Designing a nanobody against a Shewanella biotin/lipoyl-binding protein

Target, the biotin/lipoyl-binding protein from Shewanella (possibly one domain of it): MAEQVEVKIPGSVWKVLVEVGDKVEAGDVLFILEVMKTEVPHEAPIAGEITKIFIGEGSIVDAQDPAIEIS

Starting nanobody, numbered sequentially along the chain: QVQLVESGGGLVQAGGSLRLSCAASGSYDLFLEGGWYRQAPGKQRELVATITNASRTDYADSVKGRFTISRDNAKNTVYLQMNSLKPEDTAVYYCRHDLWGDGRVYDYWGQGTQVTVSS

Folding the sequences together gives this model.
């Protein structure tokens, strides 16, 4: 079953460190959000393969927006 | 407060191999991305290879199939294995890391190591 990783708080996407097809482990950093001059890493909650990426570098995002799907 | 120290450069014959190391010393919380860049005399610095926290690697087209980037987390060290070296690989090679600590990403560079490939 697929797991959607959600954005934790509003901000802009500074860097996306994965691409579709990559395998990740729980705790791997998937993307980094910029919020008020701080950087907030978002980690994989489970191991799996990246199947979808809904965000891009520079995207403006809100809390609970889907960011990345892992299956 | 973090220093990157490159090693492994030198003079080698065409067709030979070298392994560059980039050791991070100092205090940080997360390794986000590391990589190698090179600059030949009279040319702009160019990206050679990168590796991310999730072990995603990327390579410049000119080195694909010949160079391999890797990381040893226990030693805080990123490596560049360079095989089938050519004279056009001659350059100063610099490592770069993006490291996260205290809510911020910091960008660090090494001082560079010379690689010279003789024909």
């Amino acid at each position: 079953m697929a797991e959607q990783v959600e954005v934790k708080i509003p901000g802009s996407v500074w860097k996306v460190l994965v691409e579709v097809g990559d395998k990740v482990e729980a705790g791997d950093v998937l993307f980094i959000l910029e919020v008020m001059k701080t950087e907030v890493p978002h980690e994989a909650p489970i191991a799996g393969e990246i199947t979808k990426i809904f965000i891009g570098e520079g995207s403006i995002v809100d809390a609970q927006d889907p960011a990345i799907e892992i299956s | 407060q973090v220093q990157l120290v490159e090693s492994g450069g030198g003079l080698v014959q065409a067709g030979g191999s070298l392994r560059l190391s980039c050791a991070a010393s100092g205090s940080y919380d997360l390794f986000l991305e590391g990589g190698w860049y090179r600059q030949a005399p009279g040319k702009q610095r160019e990206l050679v290879a990168t590796i991310t926290n999730a072990s995603r690697t990327d390579y410049a087209d000119s080195v694909k199939g010949r160079f391999t980037i890797s990381r040893d987390n226990a030693k805080n060290t990123v490596y560049l294995q360079m095989n089938s070296l050519k004279p056009e690989d001659t350059a100063v090679y610099y490592c770069r890391h993006d490291l996260w600590g205290d809510g911020r990403v910091y960008d660090y560079w090494g001082q560079g190591t010379q690689v010279t490939v003789s024909s």

All structures and binding effects described here are computed rather than measured.

1. According to the prediction, the E33G variant binds worse than the starting design, which remains the baseline. Glu33 in the binder's CDR1 forms a salt bridge with target Lys15. The variant cannot be placed reliably, but glycine has no side chain, so losing this charge pair is a likely cause.

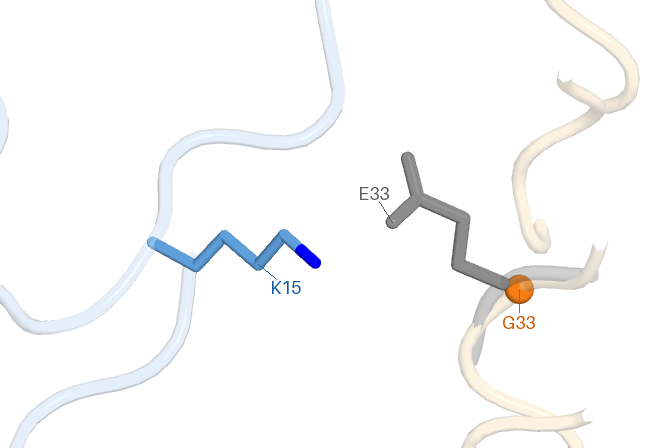
E33G overlaid on the earlier pose beside target Lys15, with the old side chain gray, the new orange and the target blue. Here and below, any dashes link polar atoms that lie close in one sampled model; a bond that most other predictions lack is treated as absent in the text.

2. With R56Y/R104Y/V105K, predicted binding suffers. Arg56 in CDR2 lies against target Val18 and forms salt bridges with Glu19 and Asp22. In the binder's CDR3, Arg104 only grazes the target, while Val105 rests on target Trp14 and Glu39. Lost charge pairing or disturbed packing could be responsible, but no dependable pose emerges.

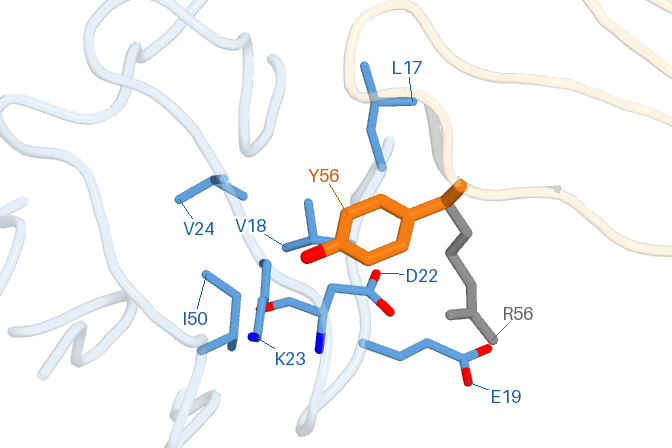
R56Y overlaid on the earlier pose, near target Val18, Glu19 and Asp22.

3. With L32K/R56K/D98N, affinity will probably decrease, and the binding geometry is uncertain. Lysine keeps the charge at binder position 56, but at 32 it puts a charge where leucine touches the target's nonpolar Val29 and Ile32. Asparagine gives up the salt bridge from CDR3's Asp98 to target Lys15. These effects cannot be separated here.

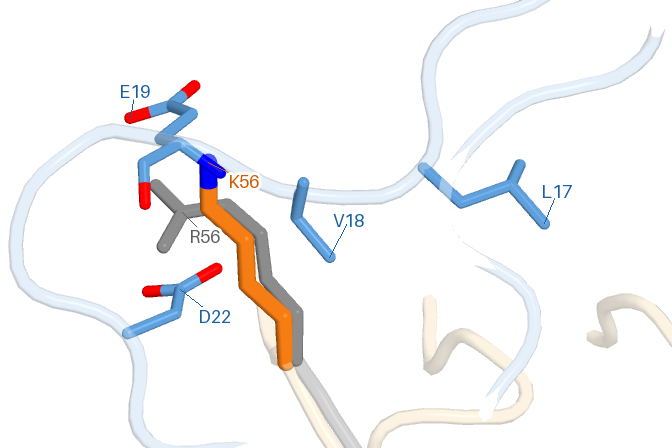
R56K overlaid on the earlier pose, near target Glu19 and Asp22.

4. The bottom line on L32I is improved predicted binding. Leucine at this CDR1 position touches target Val29 and Ile32, whereas isoleucine touches only the latter. Elsewhere, binder Arg104 gains a hydrogen bond to the backbone of target Lys37. The branched side chain may seat the loops slightly differently while keeping the contact nonpolar. This design becomes the baseline.

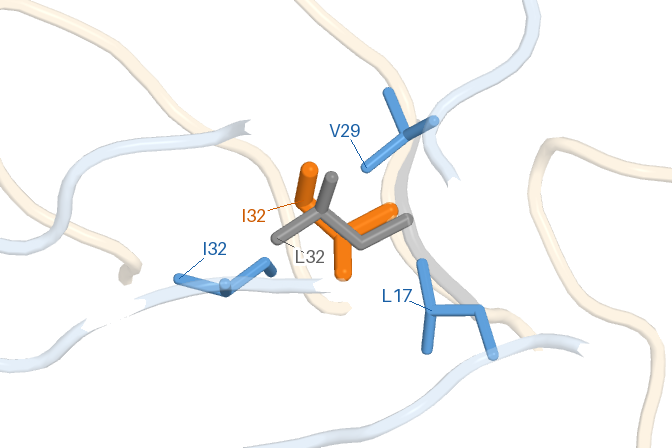
L32I with target Leu17, Val29 and Ile32.

5. The R56D/G103A/R104L variant is predicted to bind far worse than the baseline and has no settled pose. Aspartate would face the target's acidic Glu19 and Asp22, inviting repulsion. Leucine cannot reproduce the bonds from binder Arg104 to target Lys37 and Glu39, and alanine adds a methyl where CDR3 pairs with the Glu39 backbone. Any of these may contribute.

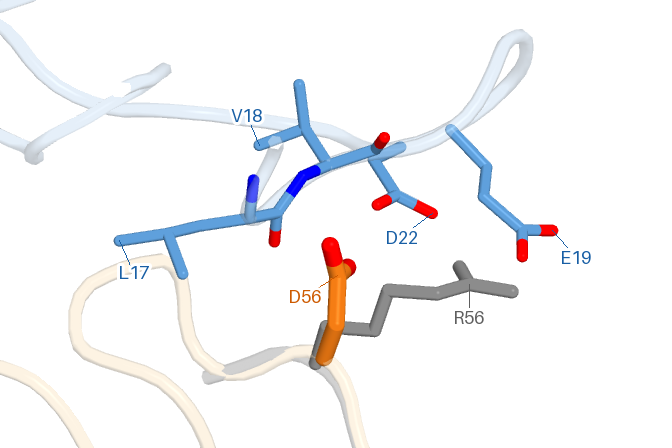
R56D overlaid on the earlier pose, near target Glu19 and Asp22.

6. With G101S, computed binding suffers badly. Gly101 in CDR3 has no lasting contact with the target, and the variant's position is unresolved, so contacts do not explain the loss. An effect on loop shape is possible.

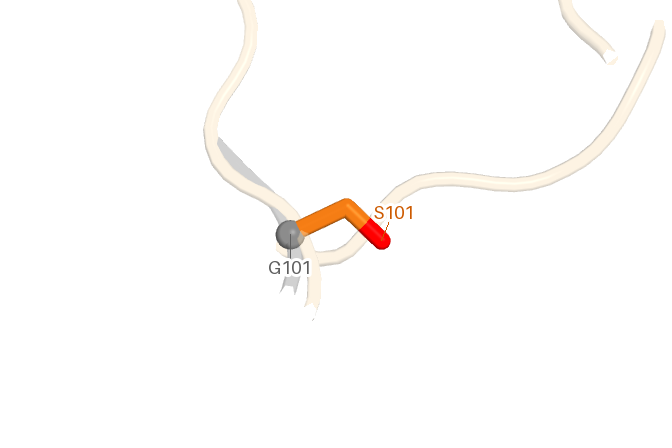
G101S overlaid on the earlier pose, with no target residue close enough to draw.

7. With G103A alone, affinity will probably stay about the same. Alanine keeps glycine's backbone hydrogen bond to target Glu39 and adds contact with Thr38. A methyl group appears to fit, but the baseline is unchanged.

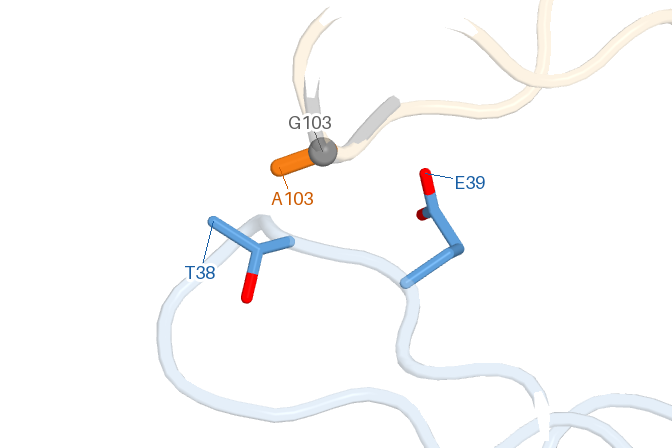
G103A with target Thr38 and Glu39.

8. For R56M, the prediction is much poorer binding, with no trustworthy pose. Methionine is long and flexible like arginine, but cannot replace its salt bridges to target Glu19 and Asp22. This acidic patch probably needs a polar partner.

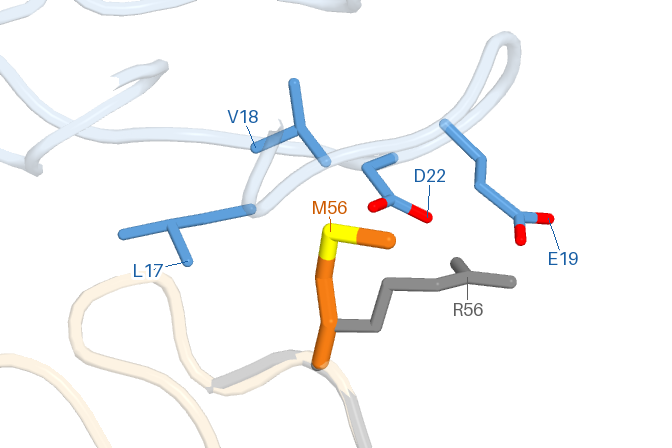
R56M overlaid on the earlier pose, near target Glu19 and Asp22.

9. According to the prediction, W100L/V105K binds far worse than the baseline. Trp100 in CDR3 lies on target Pro41 and hydrogen-bonds to the Glu39 backbone. Leucine lacks both its broad ring and its side-chain donor, while lysine brings a charge to where binder Val105 meets target Trp14. Either could explain the loss, and the new contacts are unknown.

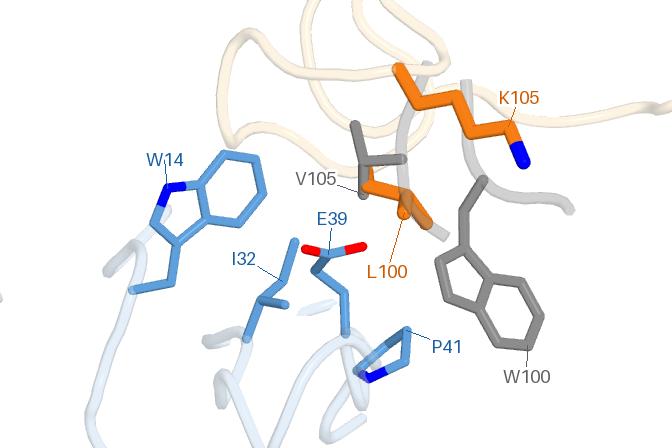
W100L/V105K overlaid on the earlier pose, with target Trp14, Glu39 and Pro41.

10. With R104Y, modelled binding is essentially unaffected, and the baseline stays. Arginine's hydrogen bond to the target Lys37 backbone and salt bridge with Glu39 give way to tyrosine resting on Thr38. The new packing may offset the lost polar bonds.

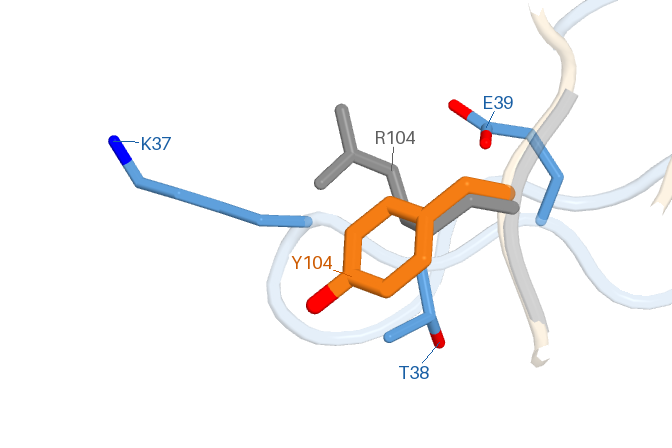
R104Y with target Lys37, Thr38 and Glu39.

11. With I32P/T52V/R104H, affinity will probably fall sharply, and no orientation is convincing. Proline constrains the CDR1 backbone where the binder meets target Ile32. Valine removes the hydroxyl of CDR2's Thr52 beside target Leu17, and histidine is unlikely to keep arginine's salt bridge with target Glu39. No single cause can be assigned.

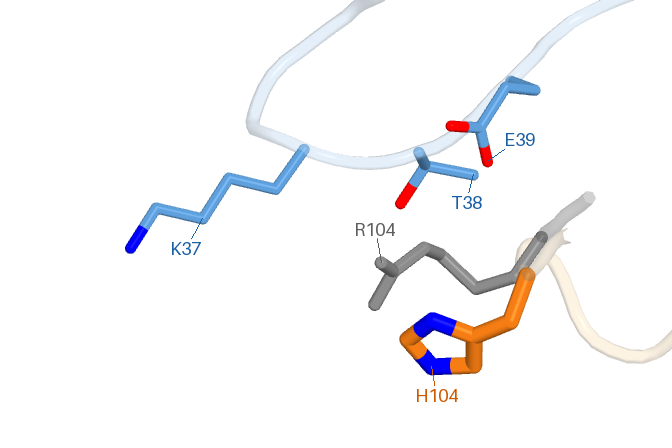
R104H with target Lys37, Thr38 and Glu39.

12. The bottom line on G103P is much poorer predicted binding. Proline has no backbone NH and restricts the chain's angles, so it plausibly disrupts the pairing with target Glu39 that both glycine and alanine support. There is no reliable pose to confirm this.

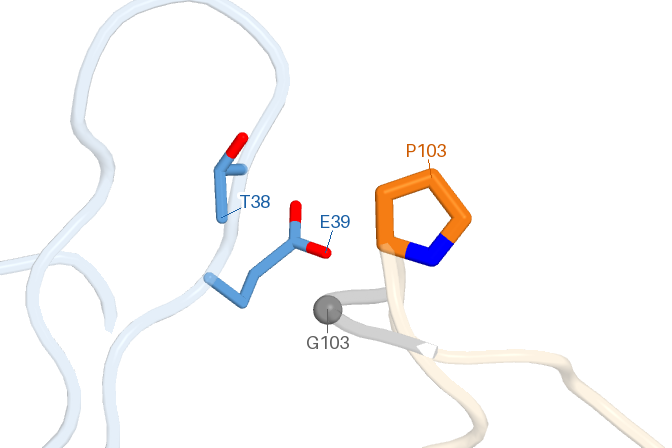
G103P overlaid on the earlier pose, beside target Thr38 and Glu39.

13. The T52S/N53L/R104G variant is predicted to bind far worse than the baseline and cannot be positioned with confidence. Serine trims the CDR2 side chain touching target Leu17, and glycine removes the one reaching Lys37 and Glu39. Leucine cannot replace the hydrogen bond from binder Asn53 to the target Val29 backbone. The losses may add up.

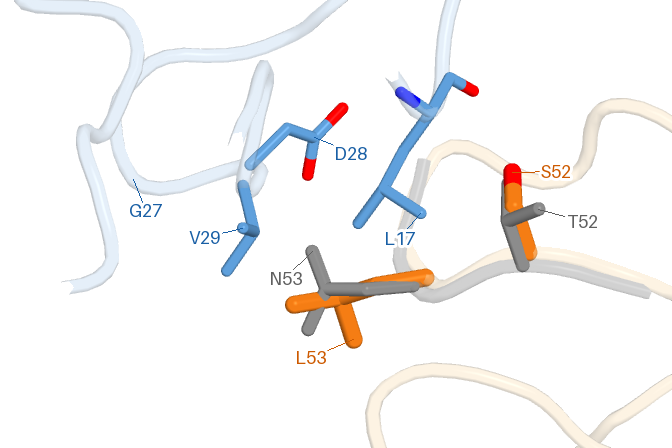
T52S/N53L overlaid on the earlier pose, with target Leu17, Asp28 and Val29.

14. With R56H/D98N/G101S, predicted binding improves, giving a new baseline. His56 lies against target Glu19 and Asp22 and hydrogen-bonds to Asp22, in place of arginine's salt bridges. Binder Asn98 loses aspartate's salt bridge and merely brushes target Trp14 and Lys15, while Ser101 still has no persistent contact. A compact polar ring may suit the acidic patch, but no substitution can take sole credit. Note that G101S alone was strongly unfavorable, so its effect depends on context.

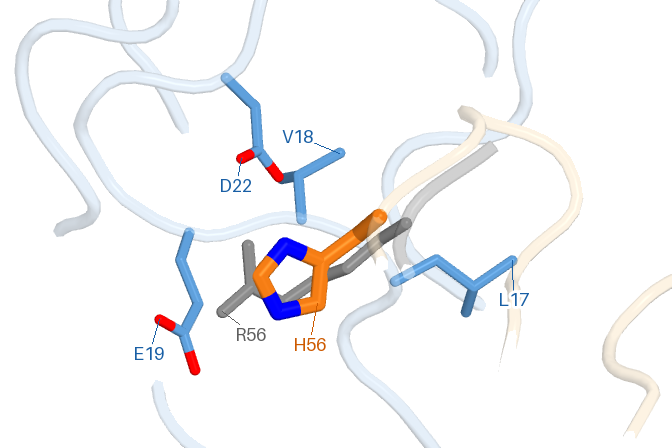
R56H with target Leu17, Val18, Glu19 and Asp22.

15. With T52F, affinity will probably drop steeply. In this baseline, binder Thr52 both touches target Leu17 and hydrogen-bonds to its backbone. Phenylalanine has no hydroxyl and is much larger, so it may crowd the site, though its placement is undetermined.

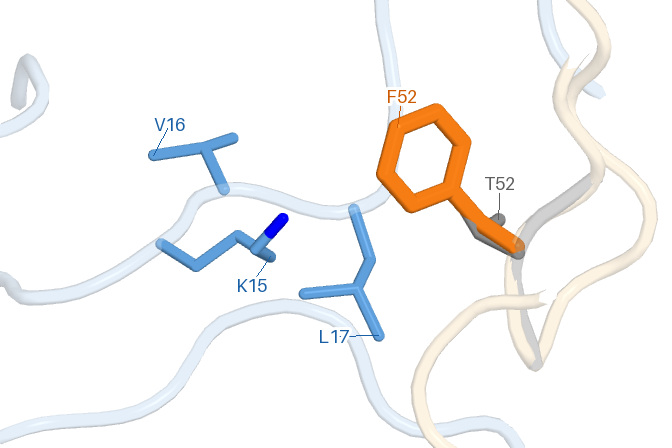
T52F overlaid on the earlier pose, near target Lys15, Val16 and Leu17.

16. For N53D/G103L, the prediction is much poorer binding, without a clear pose. Aspartate lacks the amide donor that binder Asn53 can offer the target Val29 backbone, and brings negative charge near Asp28. Leucine may be too bulky where CDR3 pairs with target Glu39. Either explanation could hold.

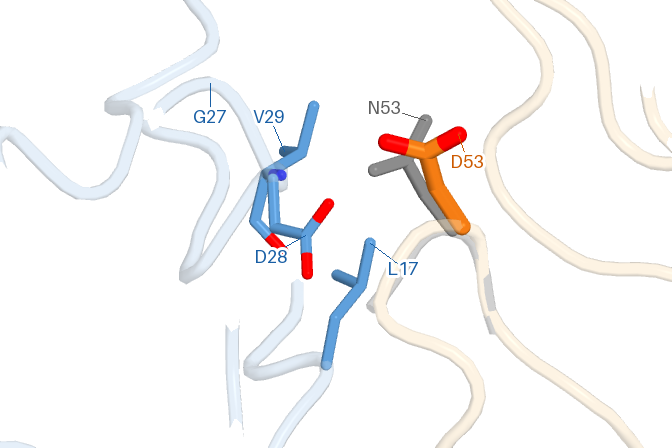
N53D overlaid on the earlier pose, near target Asp28 and Val29.

17. According to the prediction, D102E binds about as well as the baseline, which is retained. Neither aspartate nor glutamate at this CDR3 position keeps in contact with the target, consistent with an extra methylene making little difference.

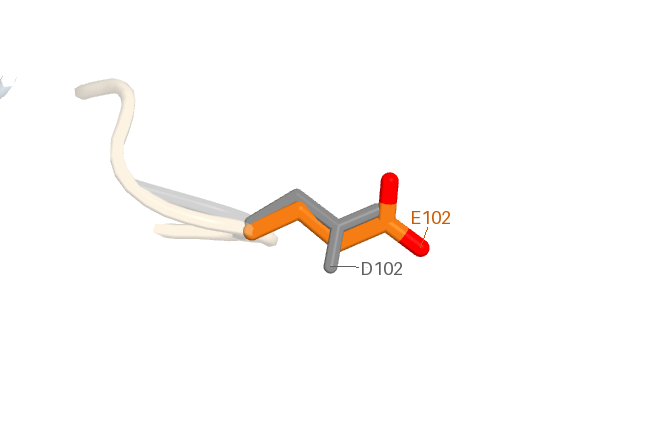
D102E, with no target residue close enough to draw.

18. With L30G, computed binding suffers severely. Leu30 in CDR1 spans target Val29 and Pro41. The variant has no credible pose, but glycine presumably leaves this nonpolar surface uncovered and loosens the loop.

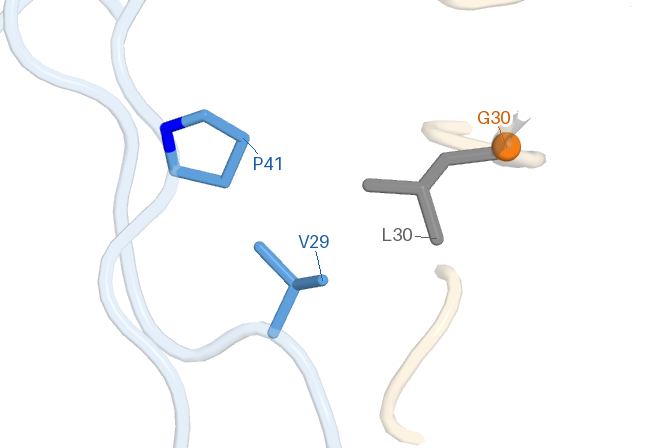
L30G overlaid on the earlier pose, with target Val29 and Pro41.

19. With D102E/G103A, affinity will probably increase, and the pair is carried forward. Binder Ala103 adds contact with target Thr38 and keeps the backbone bond to Glu39, while Glu102, like aspartate, stays free of lasting contacts. Each was about neutral alone, although G103A was tried on an earlier baseline. Small effects may combine, but the contacts do not fully explain the gain.

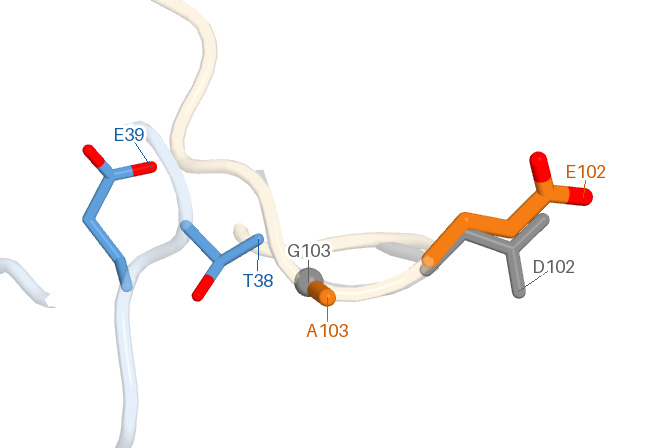
D102E/G103A with target Thr38 and Glu39.

Design 19 is the best overall. It carries L32I/R56H/D98N/G101S/D102E/G103A, has a confidently modelled interface, and is predicted to bind far better than the starting nanobody.

Final sequence: QVQLVESGGGLVQAGGSLRLSCAASGSYDLFIEGGWYRQAPGKQRELVATITNASHTDYADSVKGRFTISRDNAKNTVYLQMNSLKPEDTAVYYCRHNLWSEARVYDYWGQGTQVTVSS

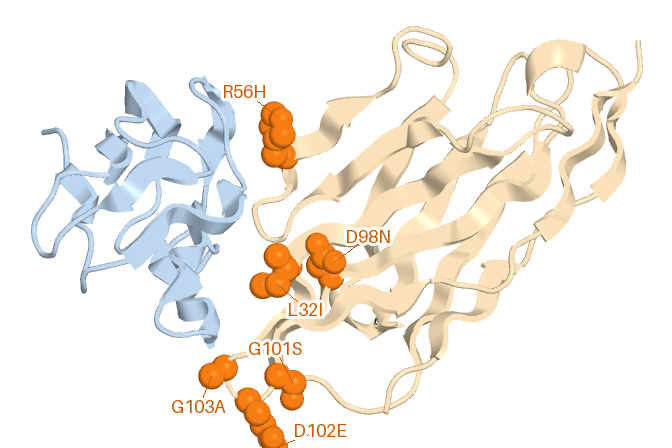
The final complex, with the target pale blue, the binder pale orange and side chains that differ from the start as orange spheres.

What does this target want from a binder? In CDR1, the predictions favor nonpolar side chains against target Val29, Pro41 and Ile32, supplied by binder Leu30 and Ile32, along with acidic Glu33 opposite target Lys15. Glycine at binder position 30 or 33 is disfavored.

In CDR2, they favor compact hydrogen-bonding residues, with Thr52 at the target Leu17 backbone and Asn53 at the Val29 backbone, while Ala54 rests on target Asp28. A bulky ring at 52 is best avoided. The target's Glu19 and Asp22 pair with arginine or, in the best combination, histidine at binder position 56. Methionine there fares poorly, as do the combinations containing tyrosine, lysine or aspartate.

In CDR3, the favored designs hydrogen-bond to target Glu39 through Trp100, Ala103 and Val105, with the tryptophan covering target Pro41 and the valine covering Trp14. Support for these two side chains comes only from contacts and combined substitutions. Binder position 103 suits a small residue and disfavors proline, while 104 accepts arginine or tyrosine. Positions 101 and 102 make no lasting target contact yet can shift predicted binding, so they are best judged together with the rest of the design.